# Mutating a minibinder against endoribonuclease YbeY

The target is the bacterial endoribonuclease YbeY: MTLDLDLQIALDMPGLPAEADLHRWAEAALVGADYQKDAELTIRIVNEAEITALNESYRHKQGPTNVLSFPFEPPPEIVTPLLGDIVICAPVVLHEAINQGKAVAAHWAHLVAHGVLHLLGYDHDEEQAEAMESLEVRILEGLGYPDPYGELQNP

The starting minibinder is: QRYIYHFPSPIPRRPGAPYIDEVDGRPVEAALAVLDPEARTARIYWRYPDGRWESVTRPARIDGDRVTFTGPDGKRVEVDLADMRRQ

Modelled complex:
């Protein structure tokens, strides 16, 4: 399995993850989900205005969010390694990490893994939430990060 | 030999790249084109947020590495063969 990551940075903000870190996190999510095919995906890092517009236009929800996933899901007759796109709002990620007492890198890694699992068809609704969250915890533990869902997950 | 072009996501990825953001007044979540150089056609697929794919077949002009056709939104699409993937 080979991951081709197209990174797009659409804002000027310090403290963004290195491309190598984003690649490592996305690859770990693919491996953790037992995805064995070659994959291509885009991570676009944006400001609040851009993700708000996407959230409203494509998800019919008001305001900004931390991550949006756009699975490609090709027509049956088309074979492609393209999984889709992940849009991450860096200011929201930073604010959430601070407010929740999480290391910024750990929160980035969680949201990247979360976005990748959505591209693979996982759903965080009530019926599938435990399975998806358990997989996310396992992926993050393999990366050396704490359980993002634990109330006392501190160093 | 057929070629596939994956259109950028709903958010423009690069200035000047061909982009299908809306068809019939609805936002497009994913799009691709399949070029058949022998038939001189491009079959364009697009998907709305509800997950349903639509397609249309258009005549395609190939001038060297430049491929042109009309998108499902009525706009001229111009792509380079170098940006396409062999199927």
């Amino acid at each position: 399995m080979t991951l081709d990551l197209d990174l797009q940075i659409a804002l000027d903000m310090p403290g963004l993850p290195a491309e190598a870190d984003l690649h490592r996190w996305a690859e770990a999510a693919l491996v953790g989900a037992d995805y064995q095919k070659d994959a291509e995906l885009t991570i676009r890092i944006v400001n609040e205005a851009e993700i708000t517009a996407l959230n409203e236009s494509y998800r019919h929800k008001q305001g900004p969010t931390n991550v949006l996933s756009f699975p490609f899901e090709p027509p049956p007759e088309i074979v492609t390694p393209l999984l889709g796109d992940i849009v991450i709002c860096a200011p929201v990620v930073l604010h959430e990490a601070i407010n929740q007492g999480k290391a910024v890198a750990a929160h980035w890694a969680h949201l990247v893994a979360h976005g990748v699992l959505h591209l693979l068809g996982y759903d965080h609704d009530e019926e599938q939430a435990e399975a998806m969250e358990s997989l996310e915890v396992r992926i993050l533990e393999g990366l050396g990060y704490p359980d993002p869902y634990g109330e006392l997950q501190n160093p | 030999q057929r070629y596939i072009y994956h259109f950028p996501s709903p958010i423009p990825r690069r200035p000047g790249a061909p982009y299908i953001d809306e068809v019939d007044g609805r936002p497009v979540e994913a799009a691709l084109a399949v070029l058949d150089p022998e038939a001189r056609t491009a079959r364009i697929y697009w998907r709305y947020p509800d997950g349903r794919w639509e397609s249309v077949t258009r005549p395609a002009r190939i001038d060297g590495d430049r491929v042109t056709f009309t998108g499902p939104d009525g706009k001229r699409v111009e792509v380079d063969l170098a940006d396409m993937r062999r199927q």

All the structures and effects we discuss are predicted by a model, not measured, and real binding may differ.

## Step 1: Ile11Pro

We begin with Ile11Pro, and predicted affinity falls relative to the starting design, our template. In the template, this loop isoleucine rests against target Arg44, while proline lies against target Leu54 and Tyr58 instead. Some contacts appear elsewhere, but binder Pro27 and Val28 let go of Tyr58, and binder Glu29 loses its salt bridge to target Arg59. Proline restricts the backbone, so it may hold the loop in a less suitable shape.

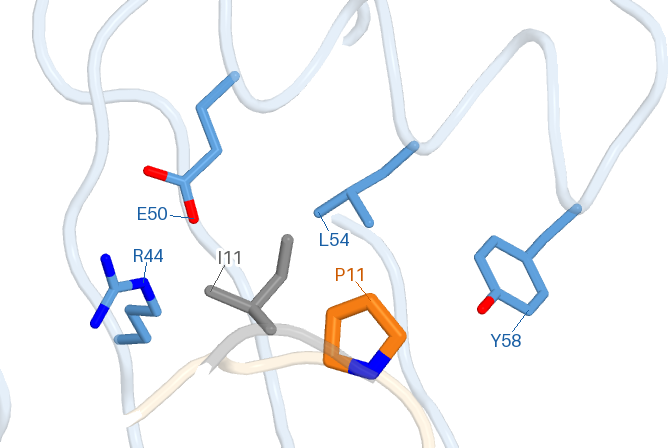
Ile11Pro with target Arg44, Glu50, Leu54 and Tyr58, showing the old side chain in gray, the new one in orange and the target in blue. Dashes in these pictures mark polar contacts in a single prediction; the text counts only contacts that most of the models share.

## Step 2: Ser9Arg

With Ser9Arg, predicted binding is essentially unchanged. This loop serine only grazes target Asp85, and arginine does no more, despite its opposite charge. Binder Pro27, Val28 and Glu29 again lose their contacts, which suggests that those losses alone need not be costly. We keep serine.

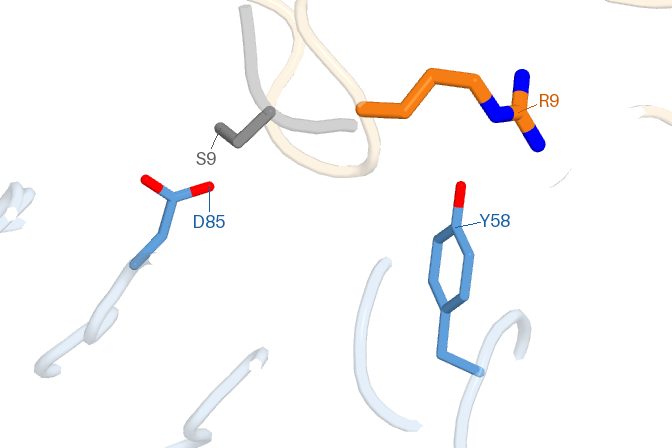
Ser9Arg near target Tyr58 and Asp85.

## Step 3: Arg47Thr

Arg47Thr is computed to be unfavorable. From the binder's third strand, arginine hydrogen-bonds to the backbone of target Pro71 and Phe72. Threonine makes no lasting contact, and the binder shifts on the target. The short side chain probably cannot reach that backbone.

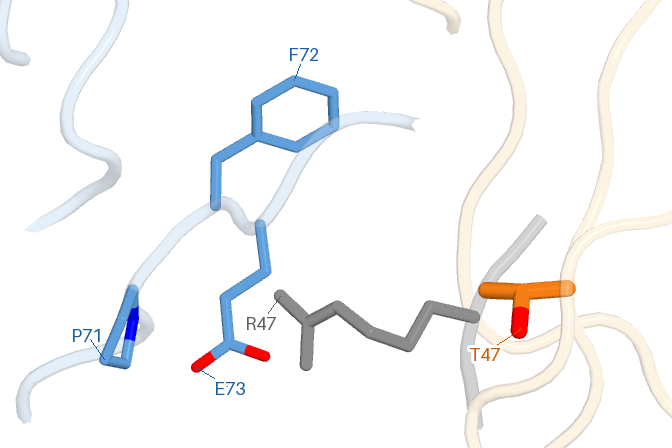
Arg47Thr beside target Pro71, Phe72 and Glu73.

## Step 4: Val28Leu

Val28Leu has a neutral predicted effect. The loop valine forms a backbone hydrogen bond to target Tyr58, whereas leucine just brushes that residue. The bond seems dispensable, at least with another hydrophobic side chain here. The template stays as it is.

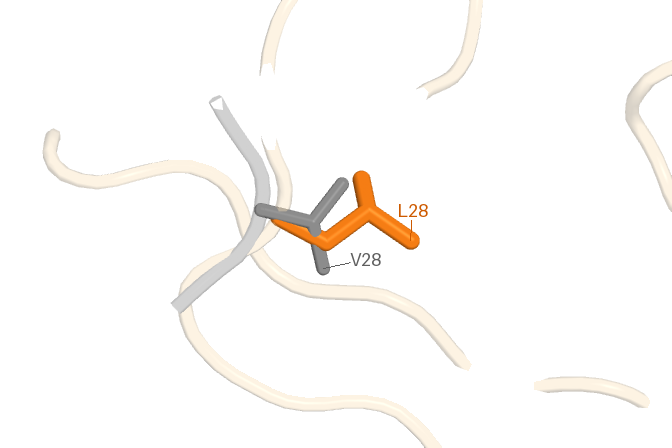
Val28Leu, with no target residue close enough to draw.

## Step 5: Val28Arg

At the same position, Val28Arg is predicted to diminish binding. Arginine finds no stable partner on the target, and the pose moves. Binder Pro10 leaves target Tyr58 and Phe70, and binder Pro27 also leaves Tyr58. Since leucine is tolerated, we might infer that a hydrophobic residue here helps to position the surrounding loops.

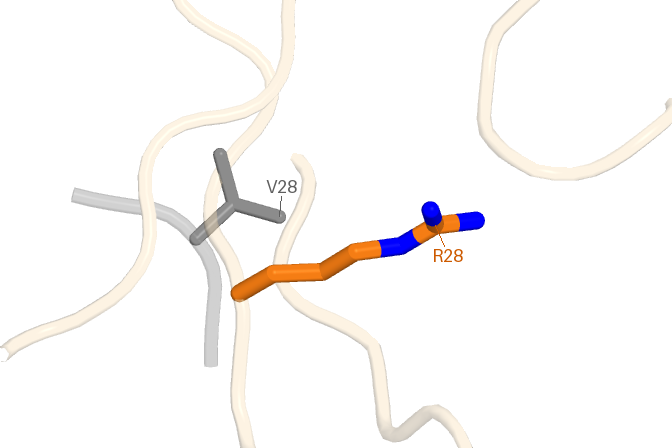
Val28Arg with the old binder laid onto the new pose, and no target residue near enough to show.

## Step 6: Leu32Tyr

Next comes Leu32Tyr, and predicted affinity falls sharply. Leucine, on the second strand, nestles among target Phe72, Pro75 and Ile78, a hydrophobic patch on a loop. With tyrosine, the model cannot place the binder reliably, so we have no new contacts to interpret. A larger ring with a polar tip may simply not fit.

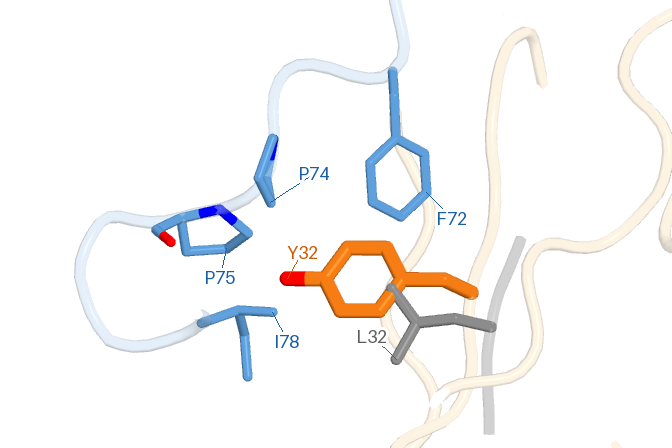
Leu32Tyr with target Phe72, Pro74, Pro75 and Ile78.

## Step 7: Val28Ser

Predicted binding is reduced by Val28Ser. Like arginine, serine has no consistent contact with the target, the binder moves, and its Pro10 and Pro27 disengage. New contacts from binder Ile4 and Pro12 apparently do not compensate. A small polar residue and a long charged one thus behave alike, which supports a preference for hydrophobic character.

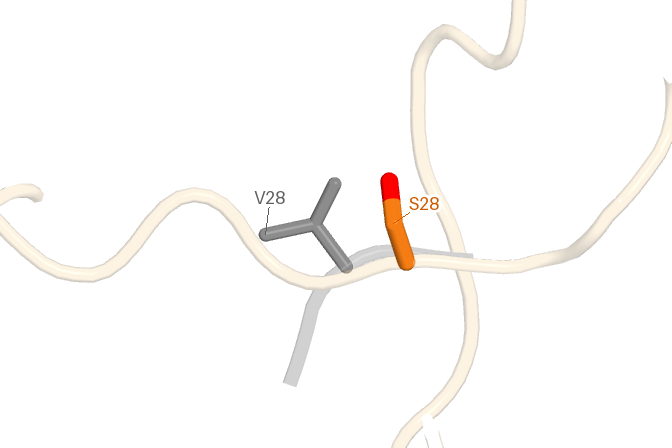
Val28Ser with the old binder superimposed on the new pose, and no target residue within drawing range.

## Step 8: Ser9Lys

Ser9Lys leaves predicted affinity about where it was. Serine is at the fringe of target Asp85, and lysine only skims Asp85 and Tyr58. The changes elsewhere match those of Ser9Arg. Neither positive side chain forms a salt bridge, so a nearby acid is evidently no guarantee of one.

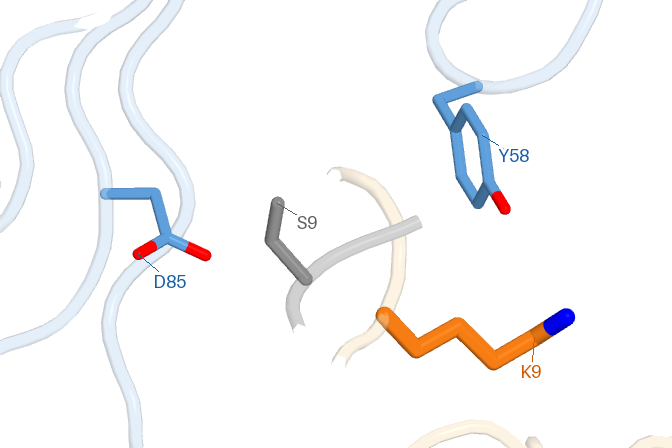
Ser9Lys near target Tyr58 and Asp85.

## Step 9: Leu32Gln

The predicted effect of Leu32Gln is strongly negative. Leucine's fit against target Phe72, Pro75 and Ile78 gives way to a complex whose arrangement is uncertain. Glutamine is close to leucine in size, but polar. Taken with tyrosine, this suggests that the patch needs a nonpolar side chain of modest bulk.

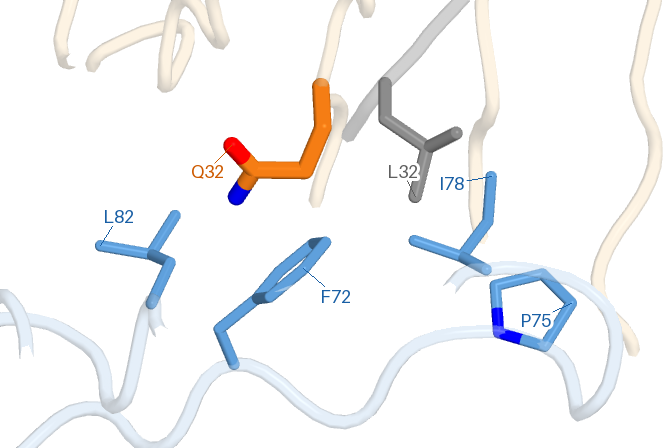
Leu32Gln with target Phe72, Pro75, Ile78 and Leu82.

## Step 10: Arg47Phe

Arg47Phe is computed to be highly unfavorable. Phenylalanine does reach the target, lying against Phe72, Pro74 and Pro75, but it cannot replace arginine's hydrogen bonds to the backbone. The binder's loop around Pro10 and Ile11 also changes partners. As with threonine, the missing bonds are a plausible cause, and added hydrophobic contact does not rescue the design.

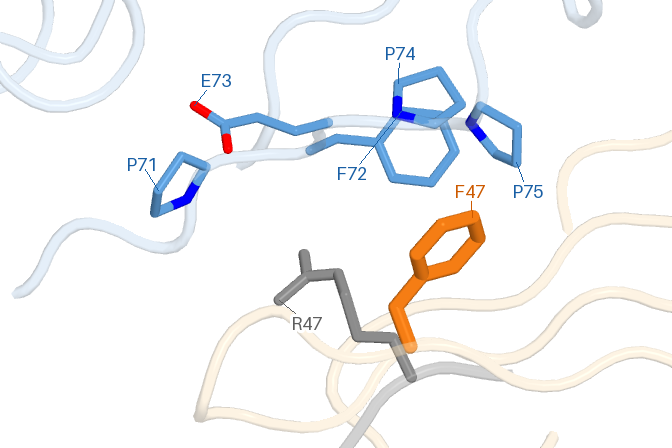
Arg47Phe beside the target loop from Pro71 to Pro75.

## Step 11: Ala31Asp

With Ala31Asp, predicted affinity drops steeply. This second-strand alanine makes only glancing contact with target Phe72, and the aspartate variant has no dependable placement. The contacts explain little. Aspartate is poorly suited to strands, so it might disturb the one that presents binder Ala30 and Leu32 to the target.

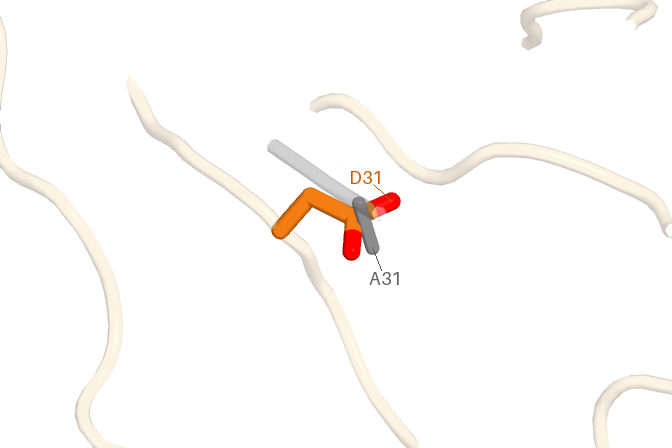
Ala31Asp, with no target residue close enough to draw.

## Step 12: Arg52Glu

For Arg52Glu, predicted binding is improved. Neither residue at this loop position makes sustained contact with the target, so direct contacts do not account for the result. The charge reversal could act within the binder, perhaps on neighboring Trp53, which lies against the target's Phe72 to Pro75 stretch, but that is speculation. This design becomes the template.

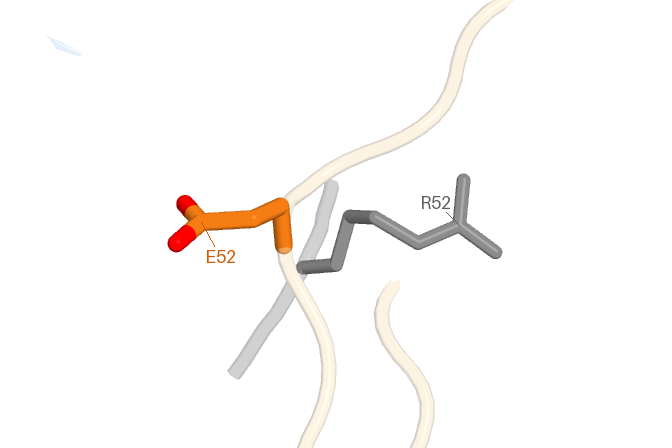
Arg52Glu, with no target residue near enough to show.

## Step 13: Arg47Asp

On the new template, Arg47Asp is predicted to diminish binding greatly. Arginine's hydrogen bonds to target Pro71 and Phe72 disappear, and aspartate puts nothing in their place. Binder Leu32 also loses touch with target Pro75. Threonine, phenylalanine and aspartate all lack a long hydrogen-bond donor, which may be their shared problem.

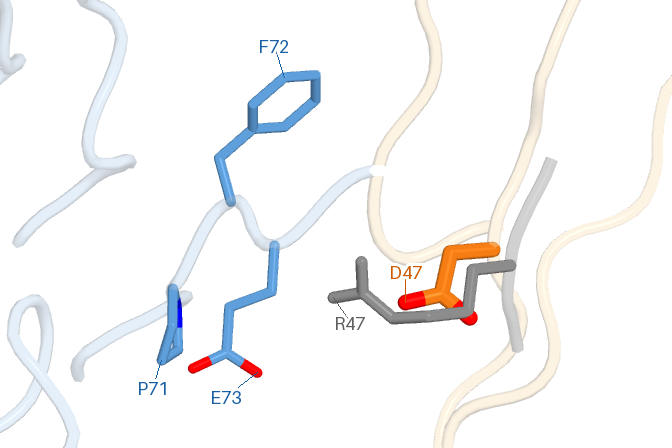
Arg47Asp beside target Pro71, Phe72 and Glu73.

## Step 14: Ile11Pro

We return to Ile11Pro, now with Glu52 present, and the predicted effect is strongly negative. In this template, isoleucine lies against target Thr42, Arg44 and Asp85. Proline trades those for Leu54 and Phe70, while binder Pro10 loses Phe70. New salt bridges, from binder Arg47 to target Glu73 and binder Arg85 to target Asp4, do not offset the change. Again, a constrained loop is a possible explanation.

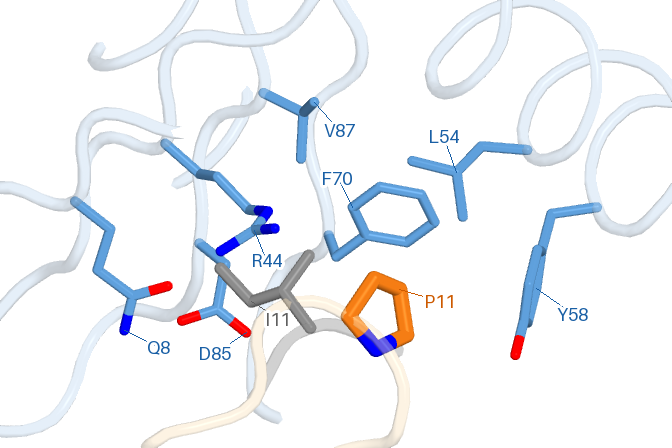
Ile11Pro with target Gln8, Arg44, Leu54, Tyr58, Phe70, Asp85 and Val87.

## Step 15: Pro12Thr

With Pro12Thr, predicted affinity rises. This loop proline has a backbone hydrogen bond to target Gln8 and touches Arg44. Threonine keeps both, adds contact with target Thr42 and Asp85, and hydrogen-bonds to Asp85. Its hydroxyl suits this polar strand surface, where proline has no donor to offer.

The neighbors adjust too. Binder Ser9 now hydrogen-bonds to target Asp85, and Ile11 moves onto target Leu54, Tyr58 and Phe70, as Pro10 leaves the two aromatic rings. The benefit probably comes from both the new bonds and the rearranged loop. We carry Thr12 forward with Glu52.

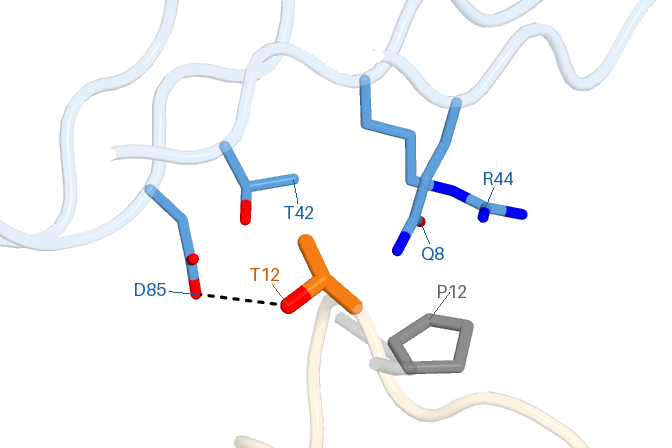
Pro12Thr with target Gln8, Thr42, Arg44 and Asp85.

## Step 16: Ile11Pro

Applied to this template, Ile11Pro is computed to be unfavorable. Isoleucine and proline both contact target Leu54, Tyr58 and Phe70, so the partners alone do not explain the difference. Proline may cover them less fully or strain the loop, and a backbone penalty would fit all three backgrounds. Isoleucine stays.

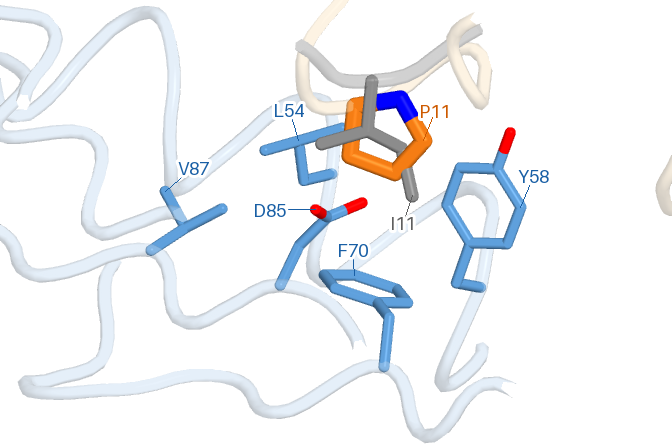
Ile11Pro with target Leu54, Tyr58, Phe70, Asp85 and Val87.

## The design with Pro12Thr/Arg52Glu

The best design carries Pro12Thr/Arg52Glu. Its predicted binding is greatly improved over the start, and the model is confident about its interface.

Its sequence is: QRYIYHFPSPITRRPGAPYIDEVDGRPVEAALAVLDPEARTARIYWRYPDGEWESVTRPARIDGDRVTFTGPDGKRVEVDLADMRRQ

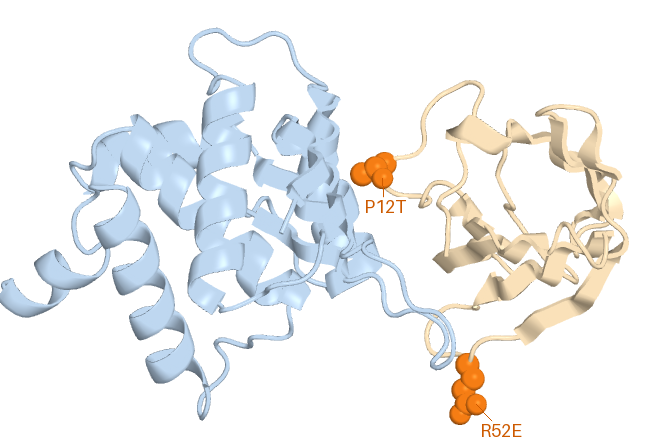
The whole final complex, with the target in pale blue, the binder in pale orange and the side chains changed by Pro12Thr/Arg52Glu as orange spheres.

So what does YbeY want from a binder? The predictions favor nonpolar and aromatic cover for the target loop from Phe72 to Leu82. Binder Leu32 meets Phe72, Pro75 and Ile78, flanked by Ala30, Tyr45, Trp53 and His6. These four are untested by mutation, but the last three also supply hydrogen bonds, to target Glu77, Glu73 and Thr80 respectively.

On the other side, the predictions favor isoleucine at binder position 11, against target Leu54, Tyr58 and Phe70, and a small hydrogen-bonding threonine at 12, against target Thr42, Arg44 and Asp85. Binder Ser9 also bonds to Asp85, while binder Arg14 and Arg85 form salt bridges with target Asp6 and Glu40.

They also favor glutamate over arginine at binder position 52, a hydrophobic residue at 28, and arginine at 47, although its backbone bonds are not among the final design's main contacts. Positive charge at 9 brings no predicted gain. The computed results warn against proline at 11, polar residues at 28, aspartate at 31, bulky or polar residues at 32, and short or aromatic replacements for Arg47.